Reading a nanobody interface one substitution at a time: a DUF2835 domain-containing protein as target

The target is a DUF2835 domain-containing protein from Gammaproteobacteria, and the site we care about poses a mixed chemical problem. L18, F19, Y20, L41, V45, P46 and I48 offer greasy surface, which wants to be buried. Around them stand charged and polar residues: E16, R42, R50, H25. Between the helices runs a loop, S22 to H25, whose backbone can take hydrogen bonds. A binder has to satisfy all three.

Target sequence: MNEYILPIHLTALETEQLFYGSGLHHIVVTAENGLRVQLALRHLVPFITRDGISGRFRLRTNAQHAFISLEKL

The binder is a nanobody of 121 residues, numbered straight along the chain, so these are not standard antibody numbers. It reaches the target through three loops, CDR1, CDR2 and CDR3.

Starting binder: QVQLQESGGGLVQAGGSLRLSCAASRSSFRFIAMNWYRQPPGMQRELVATILANGGTDYADSVKGRFTISRDRARNTVYLQMNSLKPEDTGVYYCNAYYLSPRYDGALEYWGQGTQVTVSS

Backbone model:
Amino acid sequence: MNEYILPIHLTALETEQLFYGSGLHHIVVTAENGLRVQLALRHLVPFITRDGISGRFRLRTNAQHAFISLEKL
Amino acid sequence: QVQLQESGGGLVQAGGSLRLSCAASRSSFRFIAMNWYRQPPGMQRELVATILANGGTDYADSVKGRFTISRDRARNTVYLQMNSLKPEDTGVYYCNAYYLSPRYDGALEYWGQGTQVTVSS
Repeated sequence: MNEYILPIHLTALETEQLFYGSGLHHIVVTAENGLRVQLALRHLVPFITRDGISGRFRLRTNAQHAFISLEKL
Repeated sequence: QVQLQESGGGLVQAGGSLRLSCAASRSSFRFIAMNWYRQPPGMQRELVATILANGGTDYADSVKGRFTISRDRARNTVYLQMNSLKPEDTGVYYCNAYYLSPRYDGALEYWGQGTQVTVSS
């Protein structure tokens, strides 16, 4: 079980471009421990607001680095 | 008001194929994400496949290469083509969609009622 704290701050415009325009299905986020973590965009959808996506998030993965959960702190 | 309705489930032999459909009720809403989940007997519901508004797709490892999600944007309908089915694919398959409402701060989540898929050996 791995755990990462991800600070994510996307403006409304950045969020729109990412989800509507880019064709990407992942982003890379630098965790608070300095590690670069790939996060599938689908896991961020519940956290979208009119102001974008902003907060600190707890990501949990299994031993094979497969997604388990994402929680906004 | 949006309702999601799944169809296309049924009983199929291992190695066979099914195509699931999920139609959104008469809505011009552009969903930011549409998903398929499944709930195997006695287990928790799990994400199977995703299609985003930007066209990006993603799959659970257990179905990669066998399942394909696709979308007809004009009809707000999402499909799941399931090939090379295995008994472990048995479960209730649920359609799920997110809509970013101009009236609400956040994404609204919608679920279908589910369609049973049974894969016999």

Everything here, structures and binding outcomes alike, is computed; nobody has measured any of it. At the outset the model has no settled pose for this starting binder. Each candidate is built on the template, meaning the best design so far.

The first candidate is A107P, late in CDR3. It is predicted to improve binding. A107 has no reliably placed contact to compare, but P107 rests against the target's P46. Proline is bulkier and stiffer than alanine, which may help the loop hold a greasy contact. The template now carries P107.

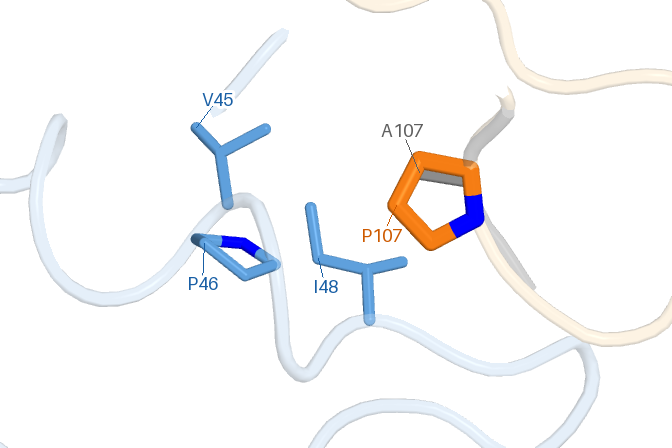
Close-up of A107P, with the old side chain in gray, the new one in orange, and target residues V45, P46 and I48 in blue. Throughout, dashed lines are the polar contacts of just the one model drawn; the description keeps to bonds found in a majority of the models.

Next come three substitutions together: L52M in CDR2, D105T in CDR3, and P107A, which restores the original alanine. The prediction flags a possible affinity loss. In the template, L52 sits against target L41, D105 touches T49 and bonds to the backbone of R50, and P107 covers P46. In the candidate none of these positions can be placed with confidence. Losing the acid's hydrogen bond may contribute, but the three changes can't be separated. The template stays put.

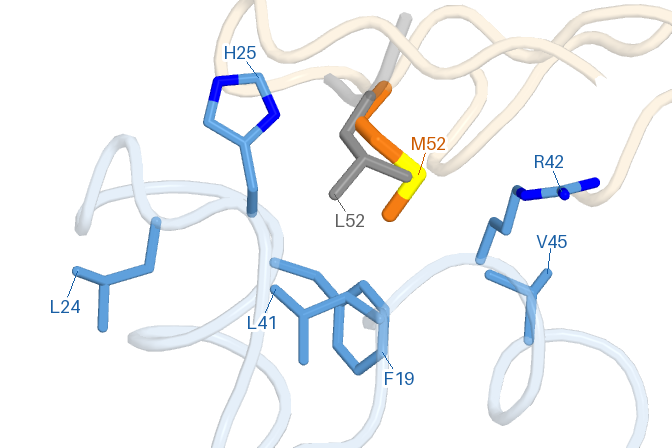
Close-up of L52M, with target residues F19, L24, H25, L41, R42 and V45.

Another trio: F31L in CDR1, G56S in CDR2, D105N in CDR3. This candidate is modelled as binding the target far more tightly than the template. F31 has no steady partner, while L31 makes a hydrogen bond to Y20 through its own backbone. G56 only grazes G23, L24 and H25; S56 settles against H25. N105 keeps the bond to the backbone of R50 and leans on R50 itself, giving up T49. Elsewhere, R30 gains a salt bridge with E16, and I32 moves from Y20 to V45 and I48, while N54 drops a bond to S22. A general resettling of the loops seems likely, and no single substitution can claim the gain. All three are carried forward.

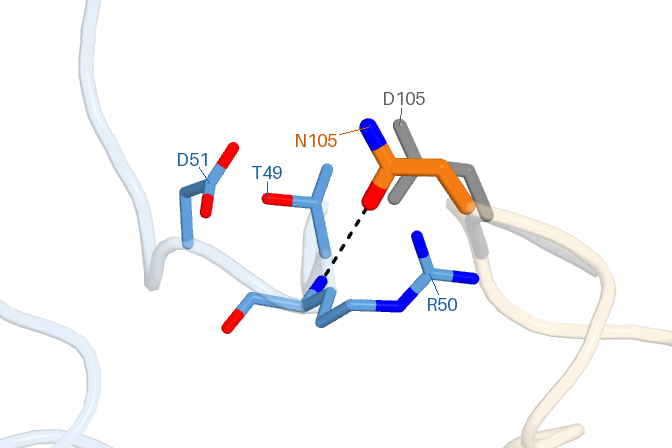
Close-up of D105N, with target residues T49, R50 and D51.

Now I32V, in CDR1. It is expected to improve binding. I32 packs against V45 and I48; V32 turns to F19 and Y20 instead. Both side chains are greasy, so the likeliest difference is size, with the slimmer valine fitting more easily beside the aromatics. V32 joins the template.

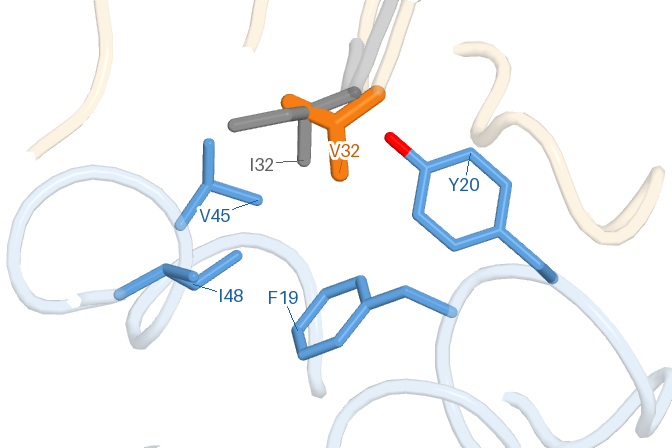
Close-up of I32V, with target residues F19, Y20, V45 and I48.

L100Y is in CDR3. The model points to a possible affinity loss. L100 nestles against Y20 and I48, and Y100 leaves both to lie on R50. Tyrosine is larger and carries a polar hydroxyl, so it may suit that greasy spot less well than leucine. The template keeps L100.

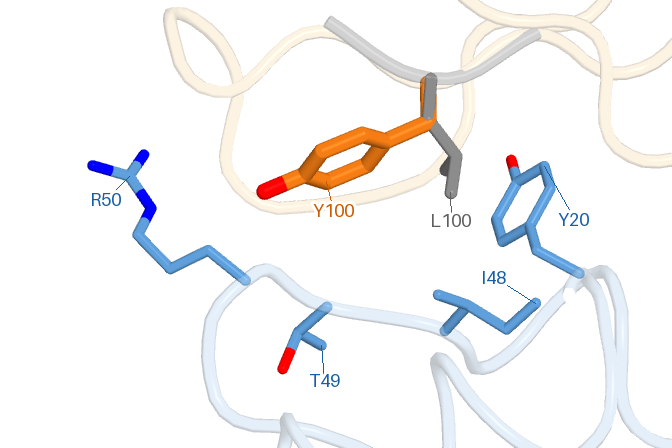
Close-up of L100Y, with target residues Y20, I48, T49 and R50.

L31W returns to CDR1. The variant is predicted to bind the target far less tightly than the template. L31 contributes its backbone hydrogen bond to Y20, and with W31 the model finds no dependable placement at all. The bulk of tryptophan probably disturbs the loop. L31 stays.

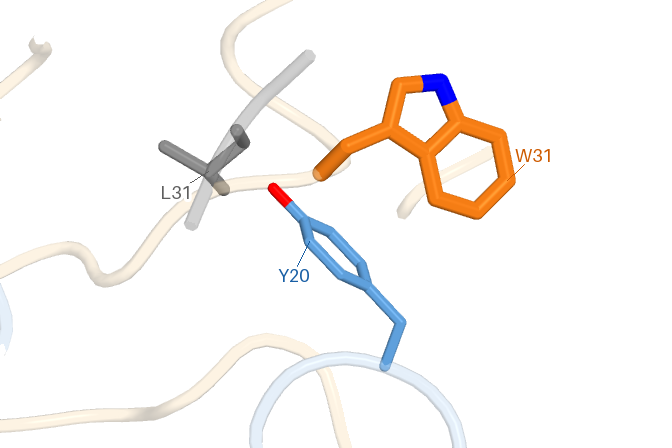
Close-up of L31W, the variant laid onto the earlier design's pose, with target residue Y20.

The following candidate combines V32A in CDR1 with Y98H and P107I in CDR3. The combination is predicted to weaken binding badly. H98 still meets V45 and I107 still meets P46, just as their predecessors do. A32, though, only brushes Y20, V45 and I48, where V32 packs firmly on F19 and Y20, and L52 loses F19. Alanine's small side chain may leave a gap, though the other two changes could share the blame. The template is unchanged.

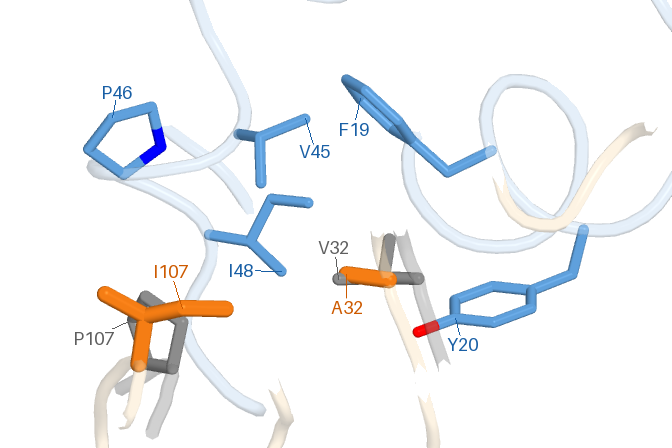
Close-up of V32A and P107I, with target residues F19, Y20, V45, P46 and I48.

A53G, in CDR2, removes a single methyl group. The computed verdict is a possible affinity loss. A53 packs against Y20, whereas G53 makes only a glancing approach to F19 and Y20. With no side chain, glycine has less to bury there, which would fit the result. A53 remains.

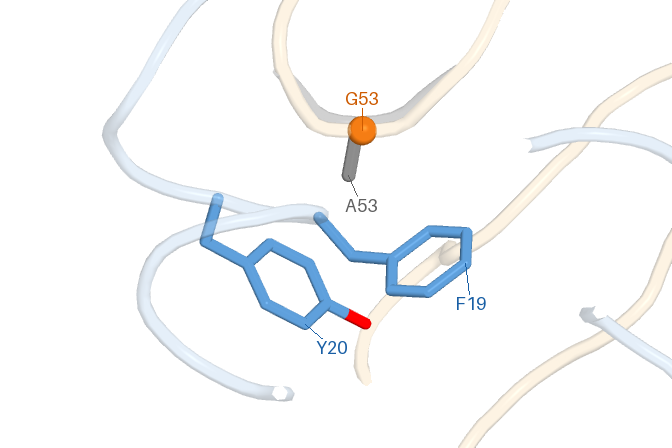
Close-up of A53G, with target residues F19 and Y20.

Next, A33S in CDR1, S56G in CDR2 and N105D in CDR3, the last two returning to the starting residues. The variant is modelled as binding less tightly than the template. S33 loosens the contact A33 has with V45. G56 gives up the serine side chain's bond to the backbone of L24 and its firm contact with H25. D105, by contrast, keeps the R50 contacts and adds T49. N54 gains a bond to S22, but L52 loses F19 and R42. Losing the serine's polar group may matter, yet the trio hides which change costs most. The template stands.

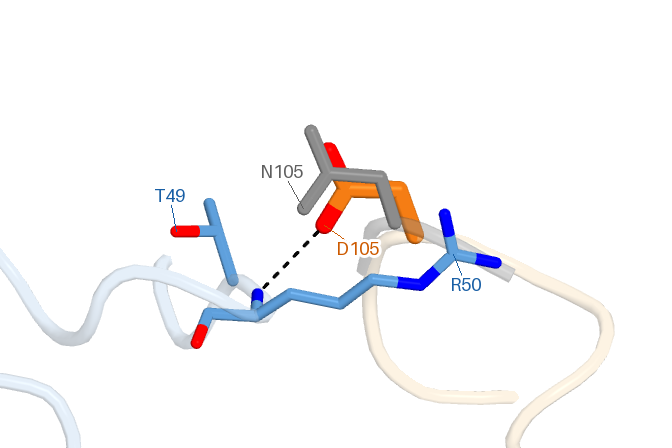
Close-up of N105D, with target residues T49 and R50.

S56I and D58Y in CDR2 are joined by Y104W in CDR3. Together they are predicted to have no real effect on binding. S56 loses its bond to L24, but I56 spreads over G23, L24 and H25. D58 gives up a salt bridge with R42, while Y58 bonds to the backbone of H25 and L41 and packs on H25, A40 and R42. W104 grazes R50 exactly as Y104 does. N54 gains bonds to the backbone of F19 and G21 but loses its packing on G23; V32 loses F19, and L52 loses L41. Gains and losses may simply cancel. Nothing is carried forward.

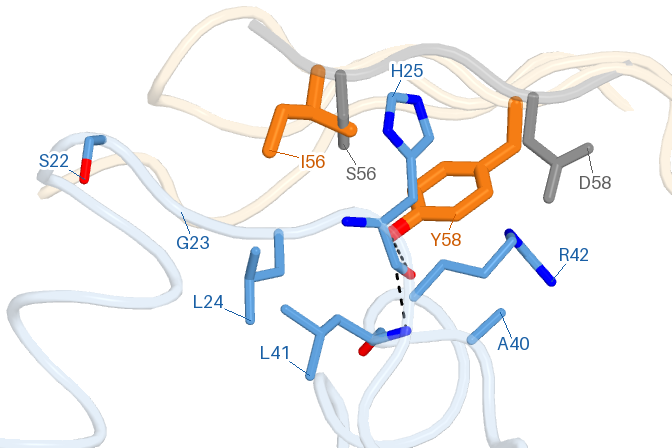
Close-up of D58Y and S56I, with target residues S22, G23, L24, H25, A40, L41 and R42.

S56L tests position 56 alone. The model signals a possible affinity loss, and a large one. L56 touches G23, L24 and H25, much as I56 does, and likewise lacks serine's bond to L24. Here, however, N54 also loses its own bond to the backbone of L24 and its packing on G23, and V32 loses F19. The weakened grip of N54 on the polar loop may be what separates this candidate from the last. S56 stays.

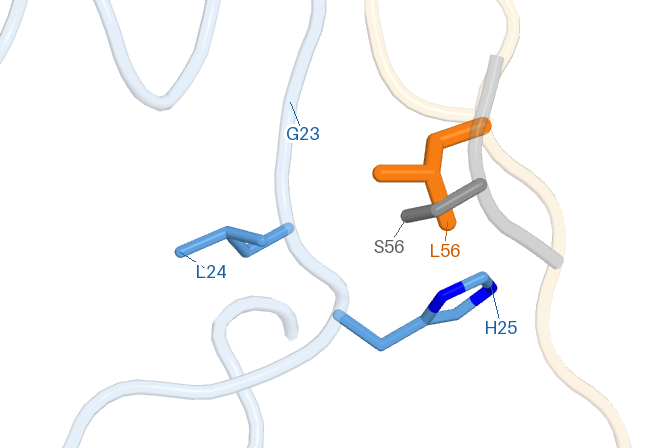
Close-up of S56L, with target residues G23, L24 and H25.

V32F goes the other way in size from V32A. This variant is predicted to bind far less tightly than the template. V32 packs on F19 and Y20; F32 has no placement the model trusts. The ring is probably too large for the space valine fills. V32 is kept.

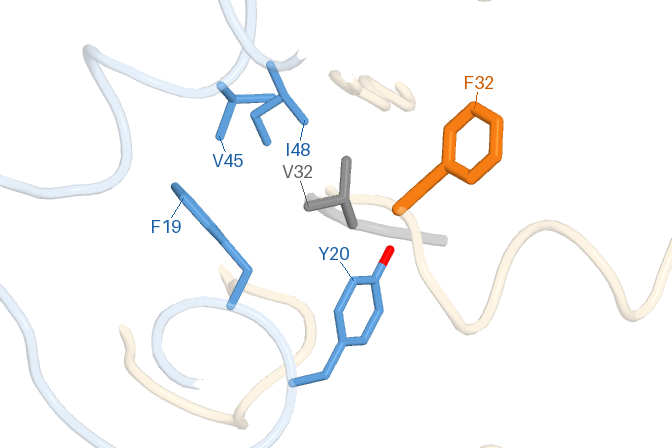
Close-up of V32F, the variant laid onto the earlier design's pose, with target residues F19, Y20, V45 and I48.

L52Q puts a polar side chain in the middle of CDR2. It is predicted to weaken binding severely. L52 packs on F19, L41 and R42. Q52 trades that for a hydrogen bond to the backbone of R42, while V32 loses F19 and A33 loses V45. A polar amide is probably a poor substitute for leucine against greasy neighbors. L52 stays.

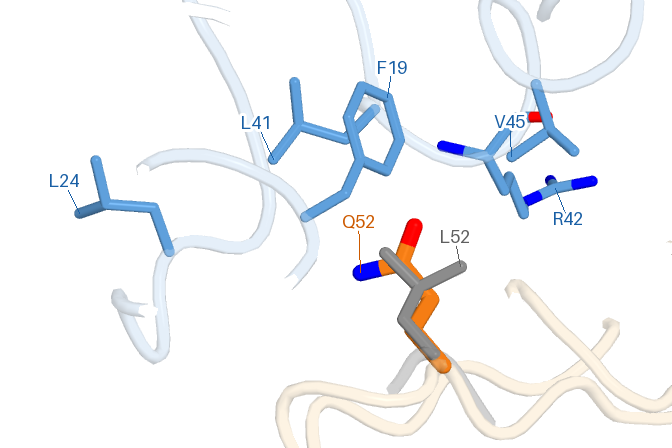
Close-up of L52Q, with target residues F19, L24, L41, R42 and V45.

L100V, R103G and Y104K all fall in CDR3. The prediction is a possible affinity loss, again large. V100 only skims Y20, where L100 packs on both Y20 and I48. Positions 103 and 104 graze R50 before and after, and N105 loses its bond to the backbone of R50. Valine's shorter reach may be part of the story, but the changes come bundled. The template holds.

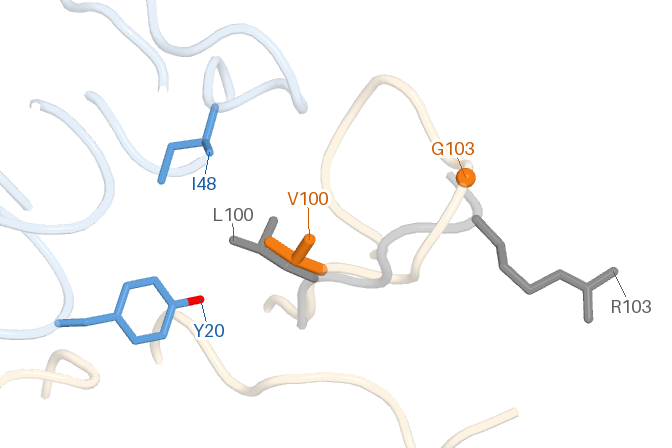
Close-up of L100V and R103G, with target residues Y20 and I48.

Y98R is also in CDR3. The variant is modelled as binding far less tightly than the template. Both Y98 and R98 pack on V45, so the contacts alone don't explain the drop. One plausible cost is placing a charge beside a greasy residue. Y98 remains.

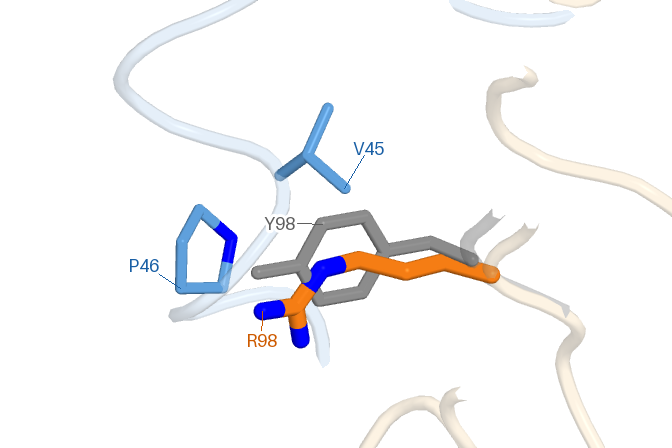
Close-up of Y98R, with target residues V45 and P46.

R30Y sits at the edge of CDR1. It is predicted to weaken binding. Y30 keeps the packing on Y20 but loses R30's salt bridge with E16. Tyrosine carries no positive charge to answer that acid, which probably accounts for the result. R30 stays.

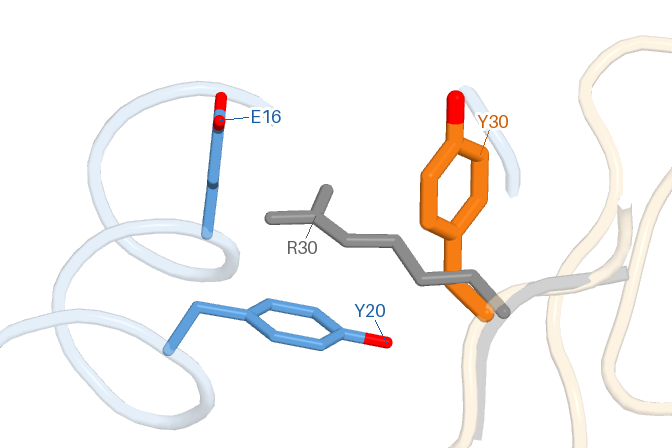
Close-up of R30Y, with target residues E16 and Y20.

The overall best is therefore the template reached with I32V, carrying F31L, I32V, G56S, D105N and A107P. It is predicted to bind far better than the starting binder, and its modelled pose is a confident one.

Final binder: QVQLQESGGGLVQAGGSLRLSCAASRSSFRLVAMNWYRQPPGMQRELVATILANGSTDYADSVKGRFTISRDRARNTVYLQMNSLKPEDTGVYYCNAYYLSPRYNGPLEYWGQGTQVTVSS

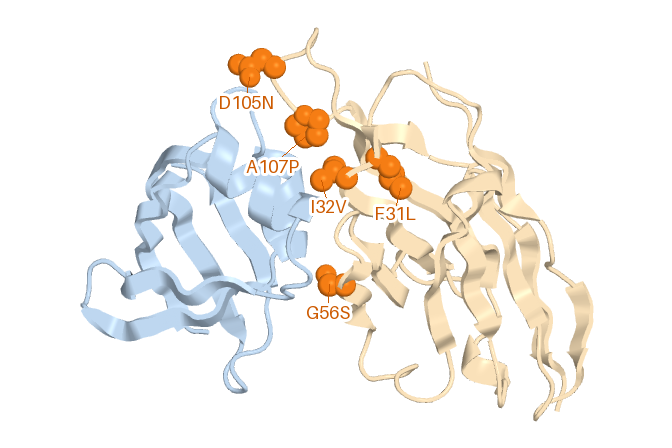
The whole final complex, target in pale blue and binder in pale orange, with the side chains that differ from the start shown as orange spheres.

So what does this target want? The predictions favor a greasy core of modest, well-fitted side chains: V32 on F19 and Y20, L52 on F19 and L41, L100 on Y20 and I48, with A53 and P107 filling in at Y20 and P46. At 32, phenylalanine fares badly, and alanine does too, though only in company. At 52, avoid glutamine. At 31, leucine is favored over tryptophan. Around this core they favor matched polar partners: R30 for E16, S56 and N54 for the loop backbone near L24, N105 for the backbone of R50. Leucine at 56 looks harmful, while isoleucine passes in a bundle. D58 pairs with R42, yet tyrosine there is tolerated in that same bundle, so its charge may not be essential. Keep Y98 beside V45, and keep arginine away from it.